# Mutations at the interface of a minibinder and an Arcobacteraceae N-acetyltransferase

Target N-acetyltransferase: MTLKSHTQIKNYERLLVDIESFYPNFKTWYSTKVIPGIINDTREILTEYREDTLVGIAIIKKEKQEQKICTIKIIPEYQNRGIGVKLFKRALNKLSTDKPFVTVPEERFHEFHKIFIHFGFKLTEVKTGYYRKGKKEYIYNGSLKD

Starting binder, 84 residues: NEEEEEEEEEERDRREEQLLIALDHFLENYGDEVSKEDLEIMIKLAEKRLKKIKNPELKKLLEKQMKEVEKIYKRKIEEDEEEQ

This is the structural model for those sequences.
């Protein structure tokens, strides 16, 4: 695995494009929060590889006053293989709370709900249209701002 | 012990490699659209991060990427001066 692998950069781009499709303020958030945060180690991007292919990422916030799992995304060809759950468990191990704020789009709810309940998370809110028109977001351990 | 130290080094290198991938993608796709104020913050944070990077090859790569950030920053300063 190398830093200059074209496949690694291309798959990272695919994962970010996928996040952007779910999140209309992605560019501002990524530029002003994620990039500075990973430079100063207050945020982290966790990665999963299969062989030398990047297949998934998780973005976490590790600030003293706020611990979050911001997103988990898996390349479509690798979905439904437990990779998202593995990233979730790795993210929890890096955070200082065992009940971080987390949101899940409706497409991934059935994959994560039972695992979240097993870990003691509380489903606290379901919002329609907050990020995407007509789409539900499932919120655990907190609430989205109106 | 040696297994824990190797795992910590690999984890540290992995985090730094992902930082470099993310920064490379950021520069390619968003660098021209970010304000000079936000670029200045990134430059200051990167100067502190460079002092902490232990892997010399990853440190060199971050230095190279930050030179590109500095070029974008300087161009935005020049554009503001021309508008005044």
């Amino acid at each position: 695995m190398t830093l200059k692998s074209h496949t690694q950069i291309k798959n990272y781009e695919r994962l970010l494009v996928d996040i952007e499709s779910f999140y209309p303020n992605f560019k501002t958030w990524y530029s002003t929060k994620v990039i500075p945060g990973i430079i100063n180690d207050t945020r982290e991007i966790l990665t999963e590889y299969r062989e030398d292919t990047l297949v998934g990422i998780a973005i976490i916030k590790k600030e003293k006053q706020e611990q979050k799992i911001c997103t988990i995304k898996i390349i479509p060809e690798y979905q439904n293989r437990g990779i998202g759950v593995k990233l979730f468990k790795r993210a929890l191990n890096k955070l200082s709370t065992d009940k971080p704020f987390v949101t899940v789009p409706e497409e991934r709810f059935h994959e994560f709900h039972k695992i979240f309940i097993h870990f003691g998370f509380k489903l606290t809110e379901v919002k329609t249209g907050y990020y995407r028109k007509g789409k539900k977001e499932y919120i655990y351990n907190g609430s989205l701002k109106d | 012990n040696e297994e824990e130290e190797e795992e910590e080094e690999e984890e540290r290198d992995r985090r730094e490699e992902q930082l470099l991938i993310a920064l490379d993608h950021f520069l390619e796709n968003y660098g021209d659209e970010v304000s000079k104020e936000d670029l200045e913050i990134m430059i200051k944070l990167a100067e502190k991060r460079l002092k902490k990077i232990k892997n010399p090859e990853l440190k060199k790569l971050l230095e190279k990427q930050m030179k590109e950030v500095e070029k974008i920053y300087k161009r935005k300063i020049e554009e503001d001066e021309e508008e005044q």

The binder's first helix lay along a largely hydrophobic target surface that included Tyr12, Tyr30, Ile35, Ile38 and Ile45. Its second helix covered target Pro36 and Ile39, and its third reached target Leu3. All structures and outcomes here came from prediction, and binding was never measured. Each round mutated the template, meaning the best design up to that point.

## The binding face of helix 1

Round 1 combined Asn29 to His, Tyr30 to Ile and Tyr73 to His, and the binder was predicted to stick less tightly. Binder Tyr30 had rested against target Lys27 and Tyr30, whereas Ile met Ser31 in a shifted pose. Neither histidine made lasting contact, so the lost aromatic packing was a plausible cause.

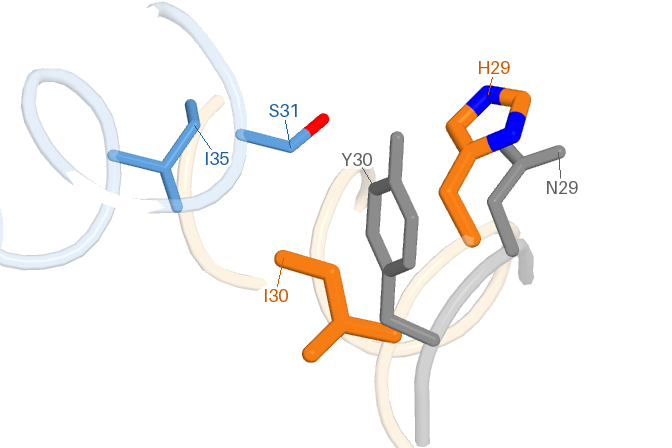
Binder Tyr30 to Ile and Asn29 to His by target Ser31 and Ile35, the old binder overlaid on the new pose, with old side chains gray, new ones orange and target residues blue. Here and below, any dashes link polar atoms that lie close in one sampled model; the description keeps to bonds found in a majority of the models.

In round 2, Gln18 to Glu with Ala22 to Gly severely impaired predicted binding. Glu18 kept the packing on target Ile45 and Thr47, adding hydrogen bonds to Thr47 and a salt bridge to Arg90. Gly22, however, only grazed target Tyr12, where Ala had packed. Losing that methyl group, along with glycine's poor fit in helices, may have outweighed the polar gains.

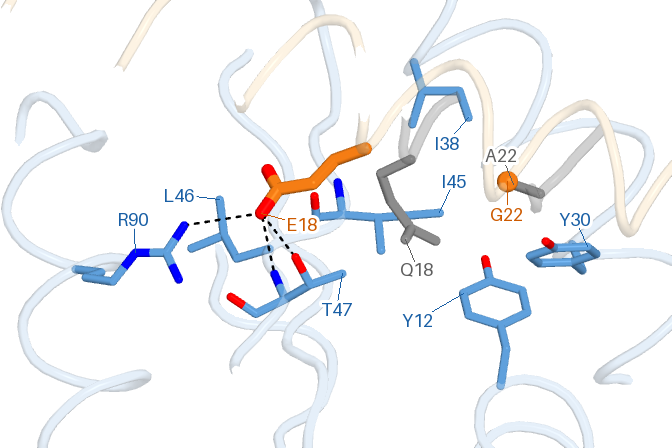
Binder Gln18 to Glu and Ala22 to Gly among target Tyr12, Ile45, Thr47 and Arg90.

Round 3 made Gln18 to Arg, Leu19 to Ala and Met42 to Arg, which placed the model far below the template. No reliable binding position emerged. Binder Leu19 and Met42 had covered target Ile35, Pro36, Ile38 and Ile39, a greasy patch probably ill suited to a shortened or charged side chain.

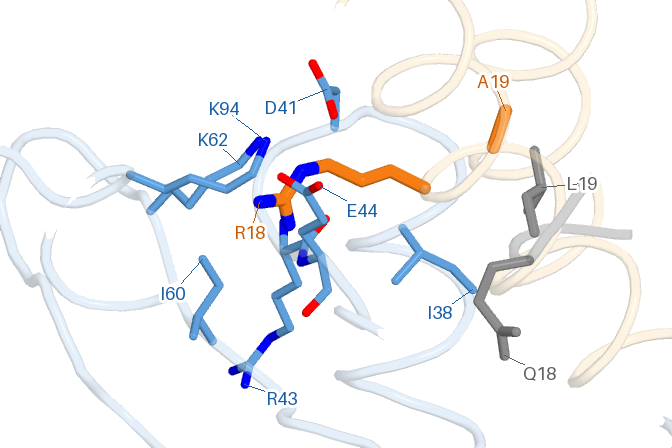
Binder Gln18 to Arg and Leu19 to Ala, overlaid on the earlier pose near target Ile38, Asp41 and Glu44.

Modeling of round 4 suggested that Leu19 to Ala with Glu33 to Leu greatly loosened binding. The docking was again uncertain. Alanine offered little cover for target Ile38 and Ile39, and leucine could not replace Glu33's salt bridge to target Lys27. Either loss could have contributed.

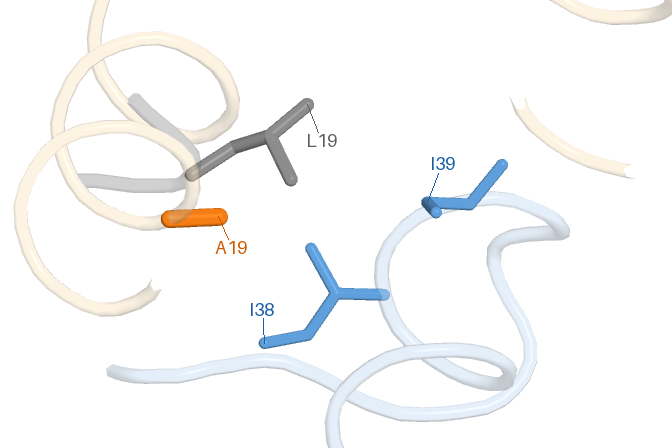
Binder Leu19 to Ala beside target Ile38 and Ile39.

With Leu19 to Phe and Leu45 to Met in round 5, the binder was expected to hold less tightly. The pose moved, with Phe19 keeping target Ile39 but losing Ile38, and Met45 keeping Asn40 but losing Pro36 and Ile39. Leucine's shape therefore seemed to matter beyond its hydrophobicity.

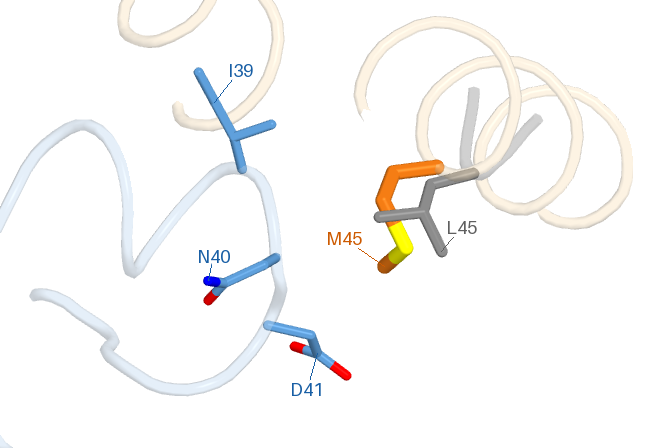
Binder Leu45 to Met near target Ile39, Asn40 and Asp41, the old binder overlaid on the new pose.

Round 6 introduced Gln18 to Arg, Tyr30 to Asn and Leu45 to Thr, sharply impairing predicted binding. The model could not place the binder with confidence. All three original residues had packed against the target, and the smaller, polar Asn and Thr probably supplied too little nonpolar surface.

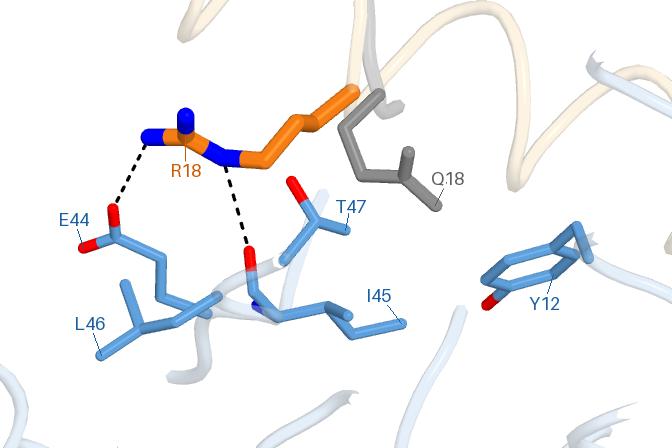
Binder Gln18 to Arg near target Tyr12, Ile45 and Thr47.

In round 7, Gln18 to Ser, Asp24 to Val and Tyr30 to Phe put the prediction far below the template. No dependable complex resulted. Serine may have been too short to reach target Ile45 and Thr47, while Phe kept the ring but lacked the hydroxyl. Asp24 had only brushed target Ile9, and the three effects could not be separated.

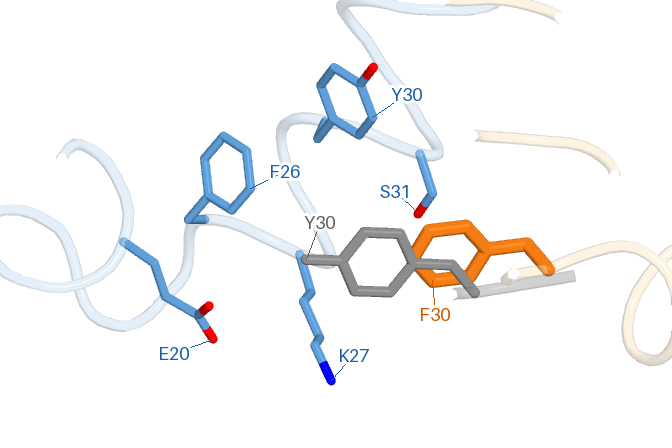
Binder Tyr30 to Phe among target Glu20, Phe26, Lys27 and Tyr30.

## Helix 2 and the target's Ile35 to Ile39 patch

The modeled complex in round 8 suggested that Met42 to Leu with Leu58 to Lys tightened binding. Leu42 retained target Ile35 and Pro36 but gave up Ile39, and Lys58 lost a marginal contact with target Leu3. The contacts did not explain the gain, though leucine's lower flexibility may have helped. This design became the template.

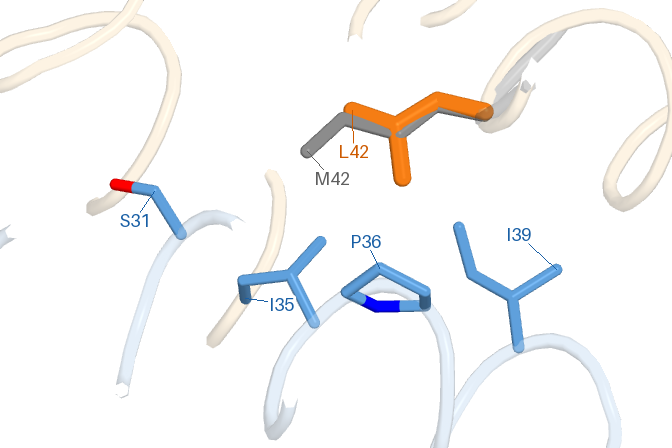
Binder Met42 to Leu beside target Ile35, Pro36 and Ile39.

Round 9 combined Leu20 to Met, Ala46 to Glu and Arg49 to Phe, and the binder was predicted to stick far less tightly. Its placement became unreliable. Phe could not reproduce Arg49's hydrogen bonds to the backbone of target Ile38 and Ile39, and Glu46 would have brought charge beside Ile39. Leu20 had made no stable contact in this template.

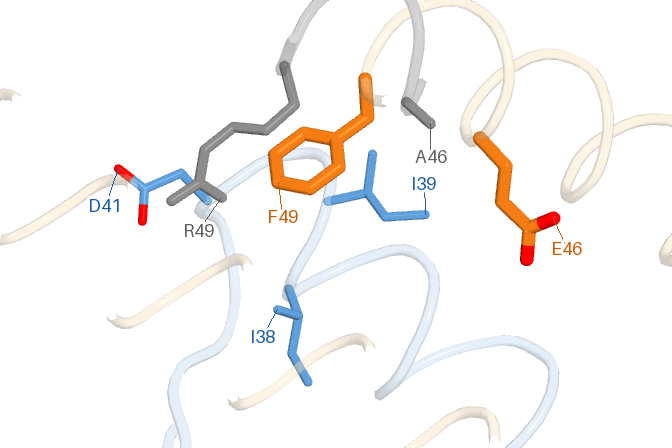
Binder Arg49 to Phe and Ala46 to Glu near target Ile38, Ile39 and Asp41.

In round 10, Glu17 to Trp with Leu42 to Ser severely impaired computed binding. Trp17 reached target Lys4, but Ser42 traded Ile35 and Pro36 for Ile39. The pose shifted, and binder His25 lost target Tyr12 and Glu13. Position 42 appeared to need a sizable hydrophobic side chain.

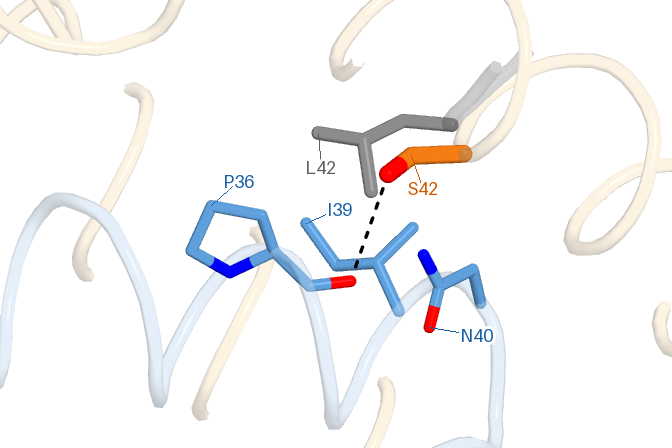
Binder Leu42 to Ser near target Pro36, Ile39 and Asn40, the old binder overlaid on the new pose.

## Helix 1 around the target's tyrosines

Round 11 made Arg15 to Ile, His25 to Lys and Glu33 to Tyr, which left the model far below the template. Ile15 packed on target Ile38 and Asp41 but could not keep Arg's salt bridge to Asp41. Lys25 retained target Leu16 and reached Tyr30 while losing Tyr12 and Glu13, suggesting that a ring fitted better. Tyr33's new hydrogen bond to target Lys27 evidently did not compensate.

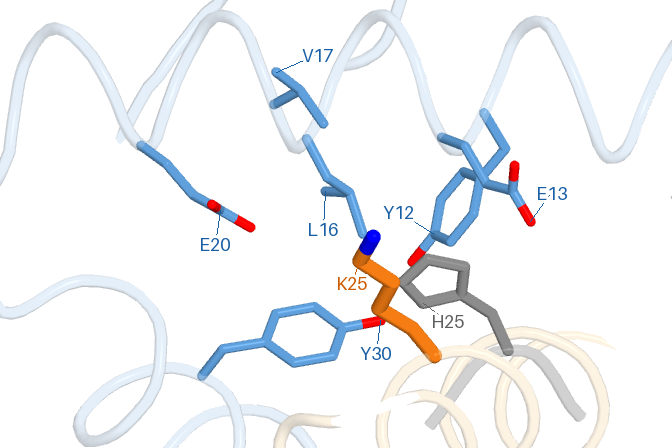
Binder His25 to Lys among target Tyr12, Glu13, Leu16 and Tyr30.

Modeling of round 12 indicated that Phe26 to Asn with Leu45 to Lys greatly loosened binding. No trustworthy arrangement was found. Binder Phe26 had covered target Ser31 and Ile35, so a polar residue there, together with a charge at position 45, probably disrupted the hydrophobic center.

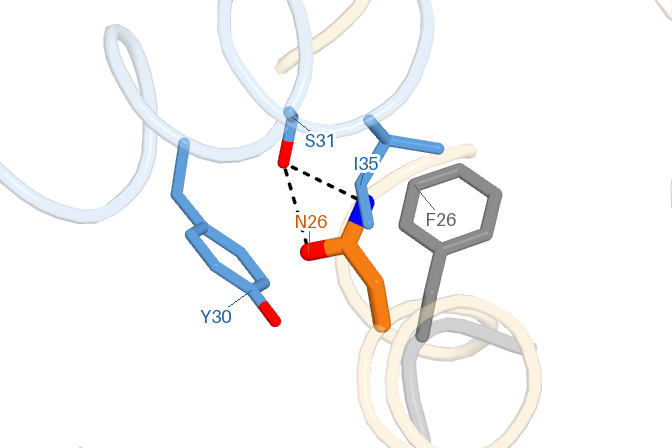
Binder Phe26 to Asn near target Tyr30, Ser31 and Ile35.

With Glu17 to Leu, Ile21 to Leu and Arg49 to Ala in round 13, the binder was expected to hold much less tightly. Leu17 only skimmed target Leu3, and Leu21 kept Tyr12 but lost Ile9. Ala49 gave up the hydrogen bonds to the target backbone, perhaps the larger cost.

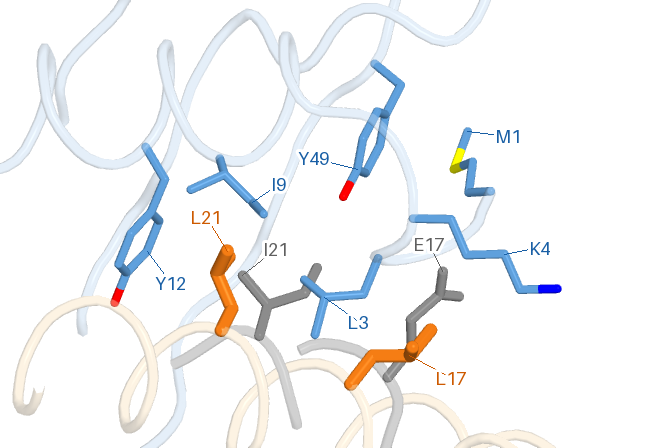
Binder Ile21 to Leu and Glu17 to Leu near target Leu3, Ile9 and Tyr12.

Round 14 introduced His25 to Tyr, Asp38 to Glu and Ala46 to Ile, which boosted predicted binding. Tyr25 kept target Tyr12, Glu13 and Leu16 and added Tyr30, while Ile46 packed against target Ile39, which Ala had hardly reached. Glu38 made no lasting contact. Fuller packing at positions 25 and 46 was the likely benefit, although neither was tested alone. All three mutations passed into the template.

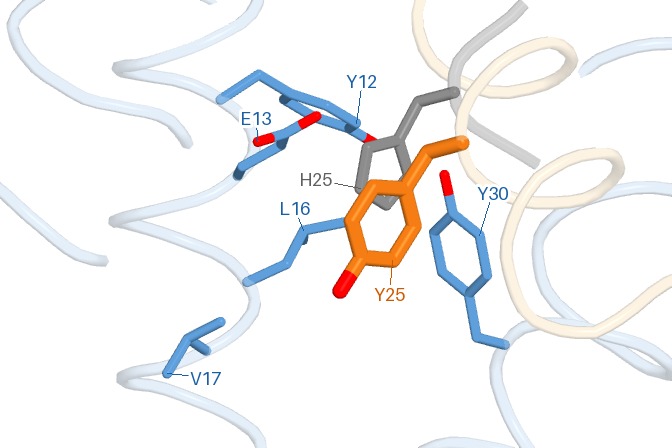
Binder His25 to Tyr among target Tyr12, Glu13, Leu16 and Tyr30.

## The rim near target Asp41

In round 15, Arg15 to Gln with Arg49 to Gln placed the prediction far below the template. Gln15 left target Glu44 and hydrogen-bonded to the Ile38 backbone. In this template, Arg49 had packed on target Ile39 and formed a salt bridge with Asp41, but Gln49 scarcely met Ile39. The pose shifted, and binder Leu42 and Ile46 lost their packing.

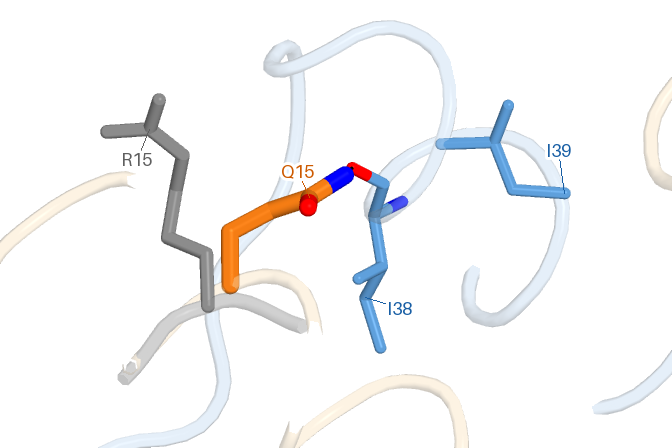
Binder Arg15 to Gln beside target Ile38 and Ile39, the old binder overlaid on the new pose.

The round 16 model suggested that Arg12 to Asn, Arg49 to Gln and Glu63 to Gln greatly loosened binding. Binder positions 12 and 63 had no stable target contact before or after. That pointed to the shorter, neutral Gln49, which again lacked the salt bridge to target Asp41.

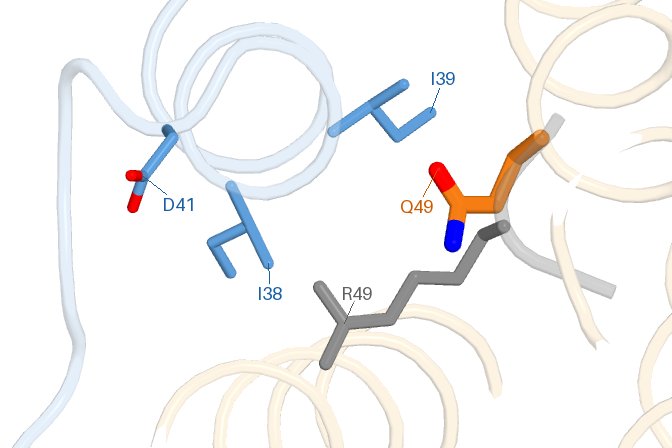
Binder Arg49 to Gln near target Ile38, Ile39 and Asp41.

Round 17 combined Asn1 to Ser, Arg49 to Gln and Lys51 to Ala, and the binder was predicted to stick far less tightly. Binder positions 1 and 51 made no lasting contact either. Gln49 once more lost target Asp41 and most contact with Ile39, strengthening the inference that arginine's reach and charge mattered.

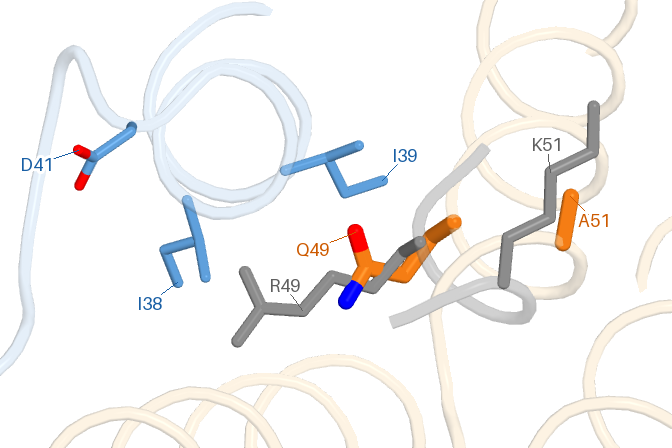
Binder Arg49 to Gln and Lys51 to Ala, with target Ile38, Ile39 and Asp41.

## The interface as a whole

The best design came from round 14 and carried His25 to Tyr, Asp38 to Glu, Met42 to Leu, Ala46 to Ile and Leu58 to Lys. It was predicted to bind far better than the starting binder, with a confidently modeled interface.

Its sequence: NEEEEEEEEEERDRREEQLLIALDYFLENYGDEVSKEELEILIKLIEKRLKKIKNPEKKKLLEKQMKEVEKIYKRKIEEDEEEQ

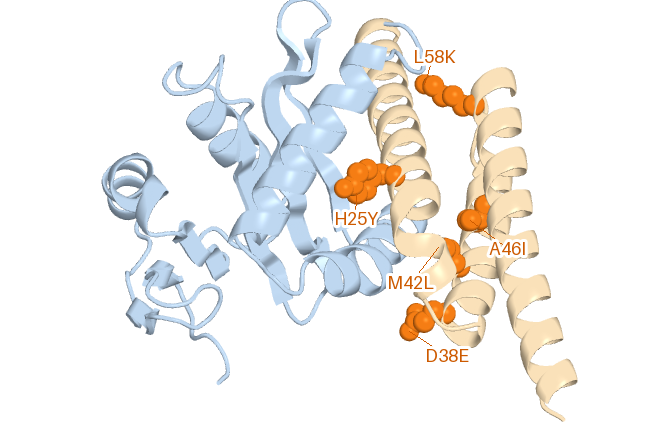
The whole final complex, with the target pale blue, the binder pale orange and side chains that differ from the start as orange spheres.

The predictions favored aromatic rings at binder positions 25, 26 and 30, facing the target surface around Tyr12, Tyr30 and Ile35. They favored leucines at binder positions 19, 42 and 45 and isoleucine at 46 over the target's Ile35 to Ile39 patch. The best design also kept Gln18 against target Ile45 and Thr47, and Ala22 against target Tyr12. At the rim, the models favored binder Arg49 beside target Ile39 and Asp41, since every variant lacking it fared far worse.

Because mutations always came in groups, these preferences remained inferences. The predictions argued against shrinking the hydrophobic residues, putting charge on the Ile35 to Ile39 patch, or trading central packing for extra polar contacts.